Designing a nanobody against Kbp

A glutamine on a β-strand lay at the centre of the site studied on Kbp, a bacterial potassium binding protein, with a helix and several loops close by. All structures and binding outcomes here were predictions, obtained by evaluating modelled interfaces, and none was measured.

Target sequence: MKGLGLSIDGLSVSYNSQTDLATVRGQVQSQADKEKIVLAIGNVDHVAQVDDQMTVATPEPESKFYTVKSGDNLSKISKEYYGDPNQYNKIFEANRPLLKNADDIFPGQVLRIPA

Starting nanobody: QVQLVESGGGSVQAGGSLRLSCAASGSTYSINAMAWFRQAPGKGREGVAVIGVLTYYADAVKGRFTISQDNAKNTLYLQMNSLKPEDTAMYYCAASRLYFFKSLKIKESNVNYWGQGTQVTVSS

The predicted pose of the binder on its target:
Amino acid sequence: MKGLGLSIDGLSVSYNSQTDLATVRGQVQSQADKEKIVLAIGNVDHVAQVDDQMTVATPEPESKFYTVKSGDNLSKISKEYYGDPNQYNKIFEANRPLLKNADDIFPGQVLRIPA
Amino acid sequence: QVQLVESGGGSVQAGGSLRLSCAASGSTYSINAMAWFRQAPGKGREGVAVIGVLTYYADAVKGRFTISQDNAKNTLYLQMNSLKPEDTAMYYCAASRLYFFKSLKIKESNVNYWGQGTQVTVSS
Repeated sequence: MKGLGLSIDGLSVSYNSQTDLATVRGQVQSQADKEKIVLAIGNVDHVAQVDDQMTVATPEPESKFYTVKSGDNLSKISKEYYGDPNQYNKIFEANRPLLKNADDIFPGQVLRIPA
Repeated sequence: QVQLVESGGGSVQAGGSLRLSCAASGSTYSINAMAWFRQAPGKGREGVAVIGVLTYYADAVKGRFTISQDNAKNTLYLQMNSLKPEDTAMYYCAASRLYFFKSLKIKESNVNYWGQGTQVTVSS
């Protein structure tokens, strides 16, 4: 059984190649940083699952993650999550600089949906 | 604690459709994936579909079942079309704290919360 460890800025990441599970522990300063780290780890080849055991120094509402589907735009996603298509800019701002334009989203792309 | 309550089970003729629902309540802020499992008589409980960062289906149900979620209502759905007698099982709603990013082999050990189950019976 193989586990790989990696330390970044006081964070510990381990990976179990039999389950394709990455586990991340430690403290980050903001909820946004925590979520970016989860996305970064989850997008690594062979990582299928992420166990997020990080704590946040300044508690904040959690975002949800959403994988863009064919035919989506930020307004439709905003309506699904907030009940209001006009809150799409909140999603756009939460995903800068990954998103440069609110209209430029693509199927398979993973976005943070802030509370 | 998270509570999961399934509904929508029942009896249907082969070729028919059913839609299962699962209402989630309680401390749902830590739930990062939801899934349907099923258990046929005399068999182990197996994963059917998972919705999280990505969506995954067991091979036996691909193209016939659709998992979906309405986050505004905290409700998980399973639309089951073209039902076969081998789909007869107790269907369980499941929730997990894990993020599921890739093709998924969901196991019972990945699940943090279970529903009570709803029976689906498909007769020929």

Numbering ran sequentially along each chain, without an antibody numbering scheme. At the start, the binder's CDR3 paired backbone to backbone with the target's Ala48 and Val50, on either side of that glutamine, Gln49. CDR2 lay against the target's Phe65, Thr67 and Val110. Each variant was made from the best design so far and compared with it.

1. In silico, the affinity of the K102Y variant declined relative to the starting design. The binder's Lys102 had hydrogen-bonded to the backbone of the target's Gly42, Val44 and Val47, where a helix ends. A lysine amine suits exposed carbonyls, and tyrosine probably could not replace it, although no reliable pose emerged to check this.

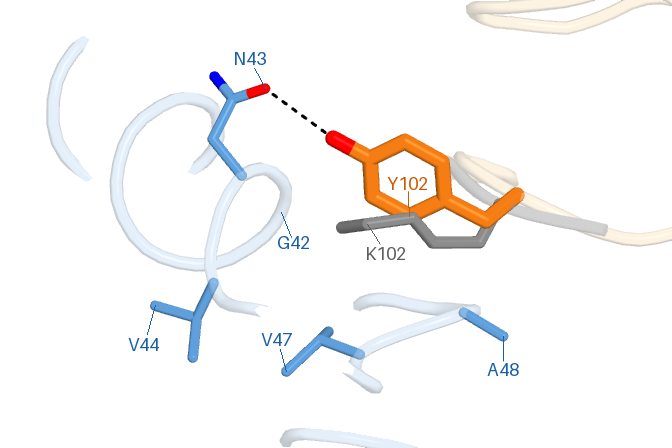
K102Y near the target's Gly42, Val44 and Val47, with the old side chain gray, the new one orange and target residues blue. Here and below, any dashes link polar atoms that lie close in one sampled model; some don't hold up in repeat predictions, and the text doesn't count them.

2. L98F with F101W was predicted to lower affinity. The binder's Leu98 had rested on the target's Asp51, and its Phe101 against the target's Val38, Leu39, Gly42 and Val50. Both side chains grew, so crowding was plausible, but the pose was too uncertain to implicate either.

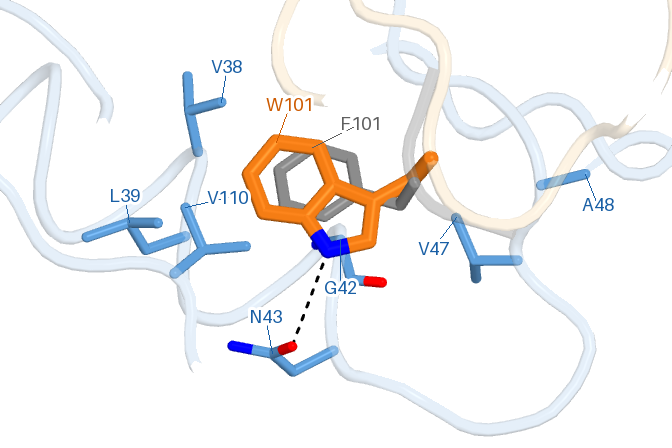
F101W near the target's Val38, Leu39 and Gly42.

3. Predicted binding after Y99V was tentatively reduced. The binder's Tyr99 had covered the target's Val38, Val50, Asp52 and Phe65. Valine was probably too short to span that surface, though this variant also lacked a dependable pose.

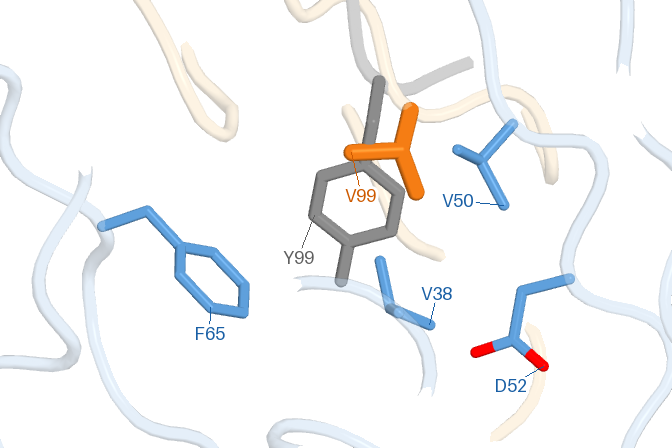
Y99V near the target's Val38, Val50, Asp52 and Phe65.

4. The computed affinity of the L54S variant improved, and it became the best design so far. The binder's Leu54 had leaned on the target's Thr67, whereas serine made no lasting contact. The contacts did not explain the gain; perhaps this spot preferred a polar residue.

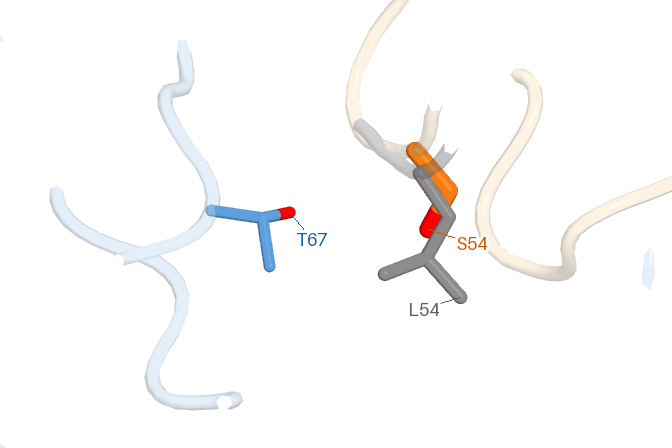
L54S beside the target's Thr67.

5. S54R was expected to raise affinity, and was kept. Arginine restored contact with the target's Thr67 and hydrogen-bonded to the backbone of its Gly108. A long side chain with a polar tip could plausibly offer both leucine's packing and serine's tolerance of water.

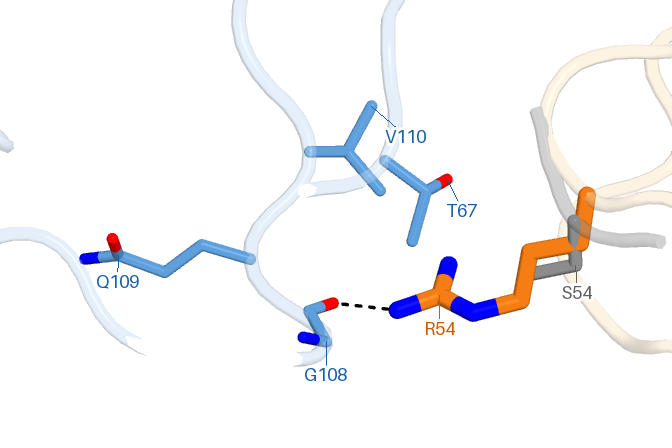
S54R near the target's Thr67 and Gly108.

6. Modelled binding after Y99L with N110Q was tentatively reduced. Leucine kept the target's Val38 and Val50 but no longer reached its Asp52 or Phe65. The binder's Gln110 gained a hydrogen bond to the target's Gln49, which asparagine had only grazed. Losing the ring seemed the likelier cost, though the mutations were not separated.

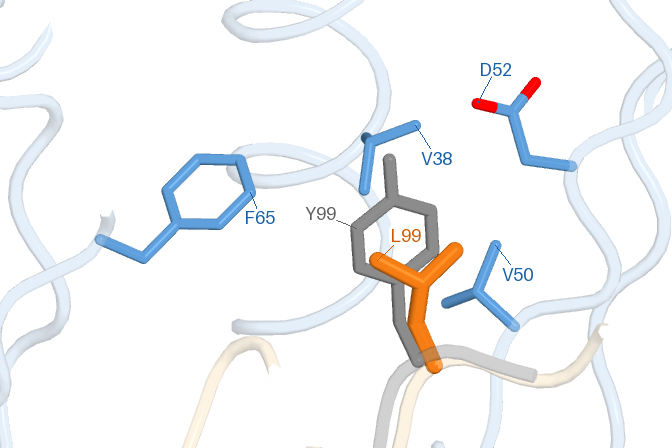
Y99L near the target's Val38, Val50, Asp52 and Phe65.

7. In silico, the affinity of the F100I and S103R variant surpassed the best design so far, and both mutations were carried forward. Isoleucine lay against the target's Gln49 as phenylalanine had. Where serine had made no stable contact, the binder's Arg103 formed a salt bridge with the target's Asp20. This charge pairing was a plausible source of the gain, but was not tested alone.

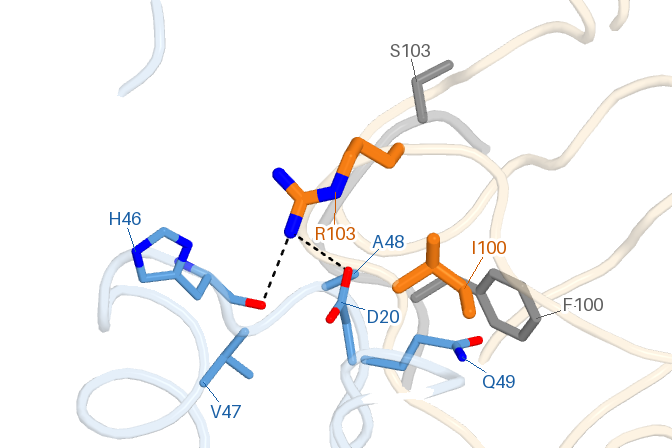
F100I and S103R near the target's Asp20 and Gln49.

8. Together, L98A, K102R and K107N were predicted to lower affinity sharply. The binder's Leu98 had packed against the target's Leu21, Gln49 and Asp51, and alanine gave up nearly all of this. Arginine at 102 kept lysine's backbone hydrogen bonds and added one to the target's Asn43, while position 107 only brushed the target's Thr19 before and after. Lost packing at 98 was the clearest suspect, though unproven.

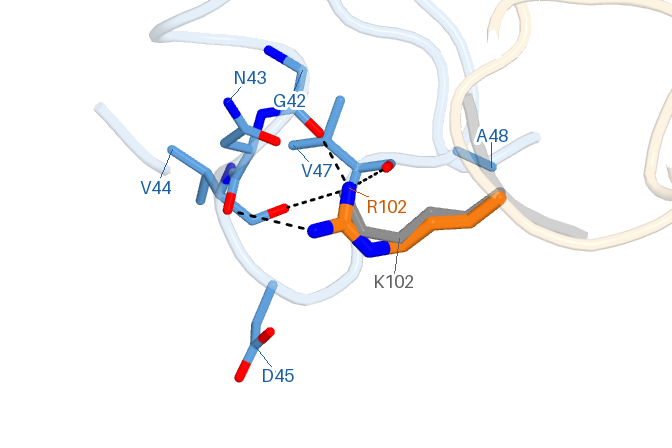
K102R near the target's Gly42, Asn43, Val44 and Val47.

9. Predicted binding after I100L with K105Y fell steeply. Leucine still touched the target's Gln49. The binder's Lys105, however, had formed a salt bridge with the target's Asp20 and lain across its Ala48 and Gln49, and tyrosine held none of these contacts. Removing a positive charge beside an aspartate probably contributed.

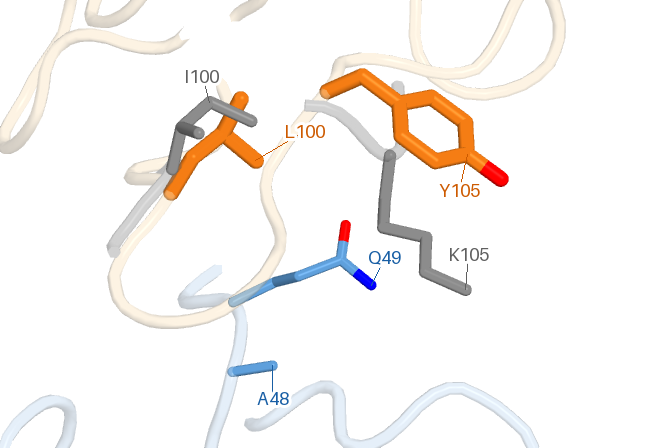
K105Y and I100L near the target's Ala48 and Gln49, with the old binder laid onto the new pose.

10. The computed affinity of the variant with Y29K, V53F and N110Q improved, making it the best design so far. Position 29, in CDR1, remained at the fringe of the target's Glu62. Phenylalanine at 53 met the target's Phe65 and Val110 as valine had, but offered a larger nonpolar face. The binder's Gln110 hydrogen-bonded to the target's Gln49, while its Arg54 lost the bond to the target's Gly108. This variant alone could not apportion the gain.

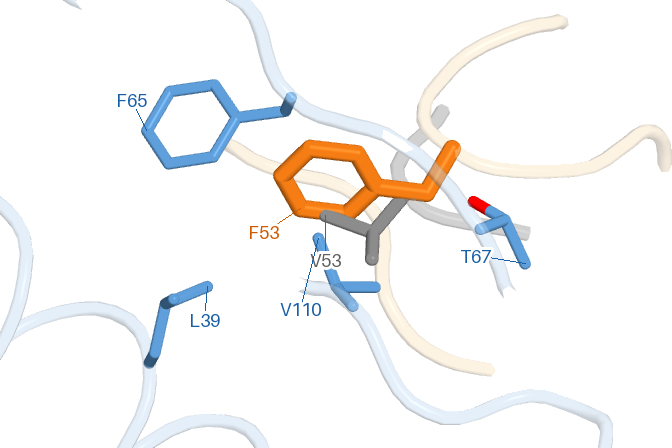
V53F near the target's Phe65, Thr67 and Val110.

11. L98F was expected to lower affinity greatly. The ring touched the same target residues as leucine: Leu21, Gln49 and Asp51. Elsewhere, the binder's Arg103 lost a hydrogen bond to the backbone of the target's His46, and its Lys105 lost packing on the target's Thr19 and Gln49. The extra bulk may have shifted the loop.

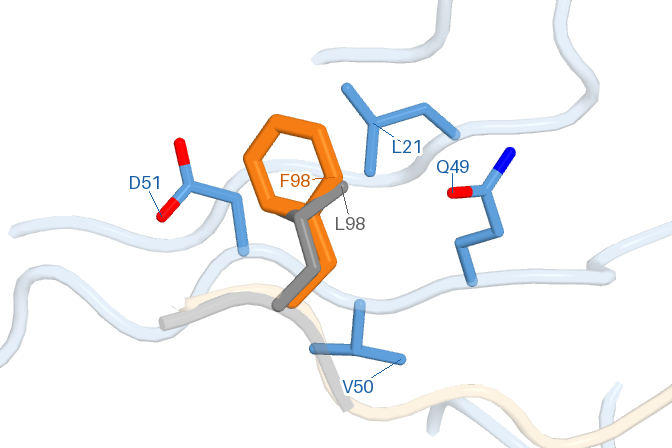
L98F near the target's Leu21, Gln49 and Asp51.

12. Modelled binding after F53V, Y99L and K105S was much reduced. Valine at 53 lost the target's Phe65. Leucine at 99 gained the target's Val50 and Phe65 but lost its Asp52, and serine at 105 gave up the salt bridge to the target's Asp20. All of these side chains shrank, and their costs could not be separated.

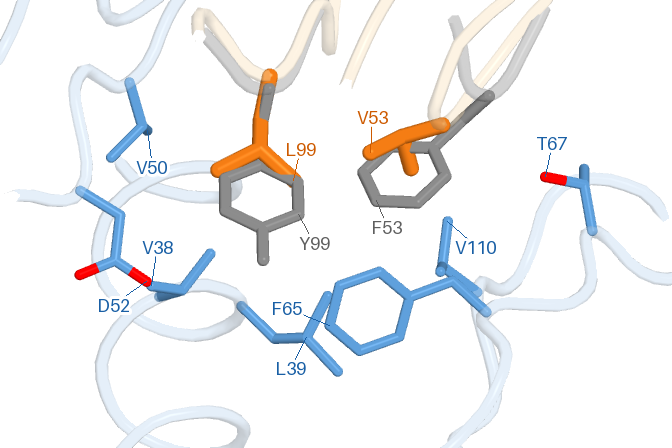
Y99L and F53V near the target's Val38, Asp52, Phe65 and Val110.

13. In silico, the affinity of the F53V and F101V variant dropped far below the best design so far. Valine at 101 kept its backbone bond to the target's Ala48 but no longer reached Val38 or Leu39 on the target's helix, suggesting an underfilled hydrophobic patch. Position 53 also lost its backbone hydrogen bond to the target's Thr67.

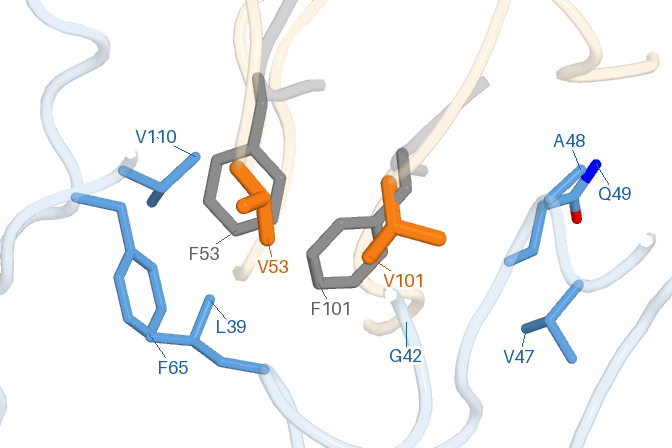
F101V and F53V near the target's Leu39, Gly42, Phe65 and Val110.

14. F101Y with K105R was predicted to lower affinity substantially. Tyrosine kept phenylalanine's contacts and added a hydrogen bond to the backbone of the target's Val38. Arginine kept the salt bridge to the target's Asp20 and reached the backbone of its Gln18, but lost lysine's hold on its Thr19, Ala48 and Gln49. Either that loss or a hydroxyl in nonpolar surroundings could have outweighed the new bonds.

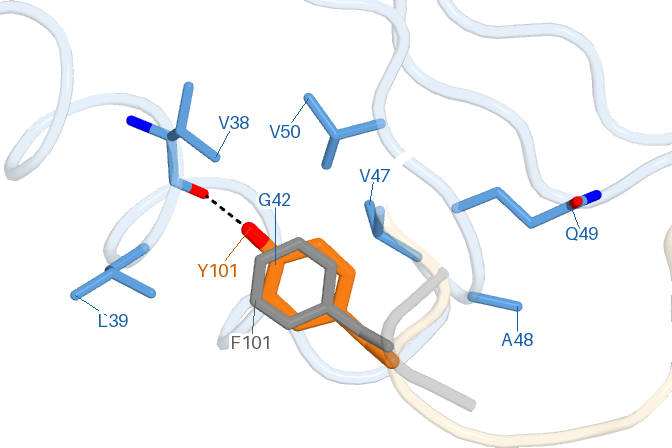
F101Y near the target's Val38, Leu39 and Gly42.

15. Predicted binding after F53V, R97K and F101V was greatly reduced. The binder's Arg97 had formed a salt bridge with the target's Asp51, which the shorter lysine did not maintain, and valine at 101 again missed the target's Val38 and Leu39. Since the other two mutations had already fared poorly in variant 13, the cost of R97K remained unknown.

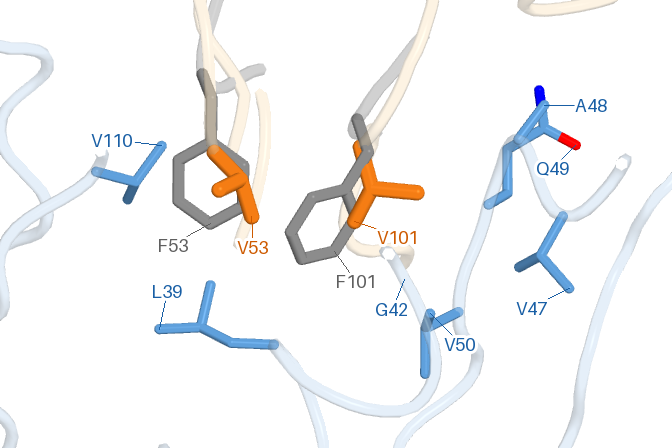
F101V and F53V near the target's Leu39, Gly42 and Val110.

16. The computed affinity of the F53V variant declined. Valine still touched the target's Phe65 and Val110, though some CDR3 contacts loosened. This lone reversal supported a contribution from the binder's Phe53 in variant 10, perhaps through fuller packing. The decline was milder than in variant 13, suggesting that F101V had carried its own cost.

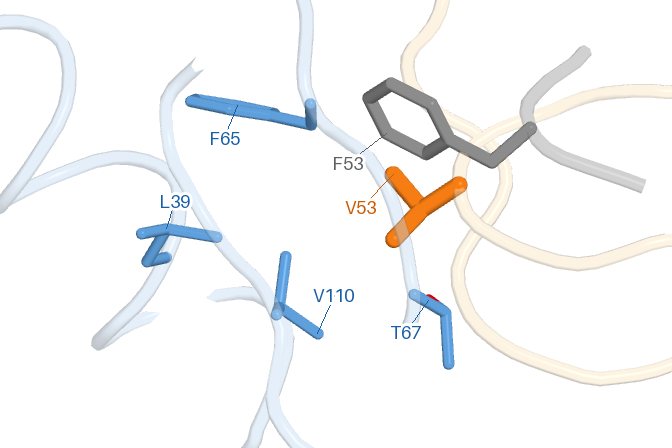
F53V near the target's Phe65, Thr67 and Val110.

17. Y99S was expected to lower affinity severely. In the best design so far, the binder's Tyr99 lay against the target's Val38 and Asp52, and with serine no trustworthy pose was found. As with valine and leucine, a smaller side chain apparently could not replace the ring.

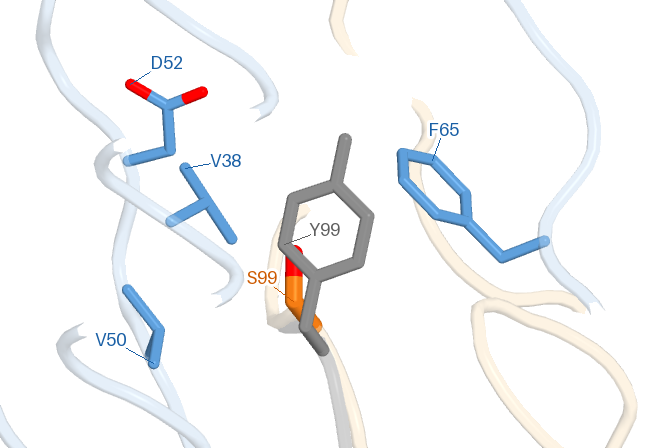
Y99S near the target's Val38, Val50, Asp52 and Phe65.

18. Modelled binding after F53I with L98Y was much reduced. Both new side chains kept their predecessors' target partners, but the binder's Arg103 lost its contacts with the target's Asp20, His46 and Ala48. This echoed L98F, in which a ring at 98 also accompanied disruption further along the loop, although the loss of the binder's Phe53 may have contributed.

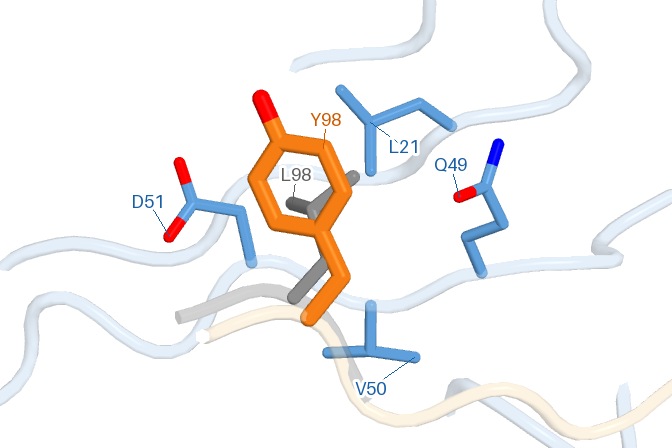
L98Y near the target's Leu21, Gln49 and Asp51.

The best design overall was variant 10, which carried Y29K, V53F, L54R, F100I, S103R and N110Q. Its interface was modelled with confidence, and its predicted binding was far better than that of the starting nanobody.

Final sequence: QVQLVESGGGSVQAGGSLRLSCAASGSTKSINAMAWFRQAPGKGREGVAVIGFRTYYADAVKGRFTISQDNAKNTLYLQMNSLKPEDTAMYYCAASRLYIFKRLKIKESQVNYWGQGTQVTVSS

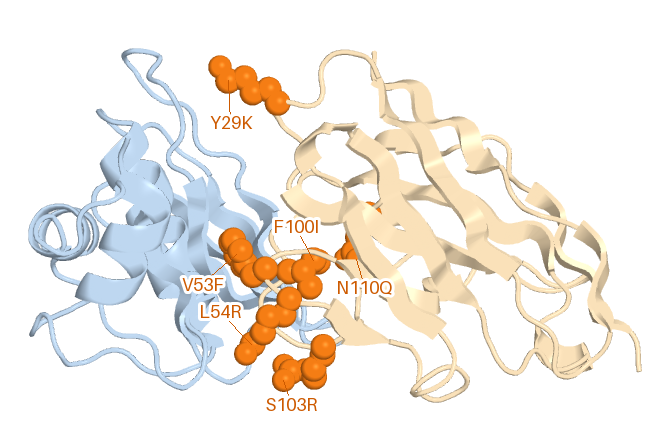
The final complex, with the target pale blue, the binder pale orange and side chains that differ from the start as orange spheres.

The predictions favored a CDR3 paired with the target's backbone at Ala48 and Val50, with closely fitted side chains. On the binder, these were leucine at 98 by the target's Leu21, tyrosine at 99 across its Val38 and Asp52, and phenylalanine at 101 against its helix. In CDR2, they favored phenylalanine at 53 on the target's Phe65 and Val110, and arginine at 54 by its Thr67.

Positive charges surrounded this core: the binder's Lys102 at the end of the target's helix, its Arg103 and Lys105 at the target's Asp20, and its Arg97 at the target's Asp51. The binder's Ile100 and Gln110 met the target's Gln49. Of these residues, only Lys102 was tested alone.

The predictions argued against rings at 98 or 102 and smaller side chains at 53, 99 or 101. Less certainly, they disfavored shrinking 98, enlarging 101 or replacing the lysine at 105.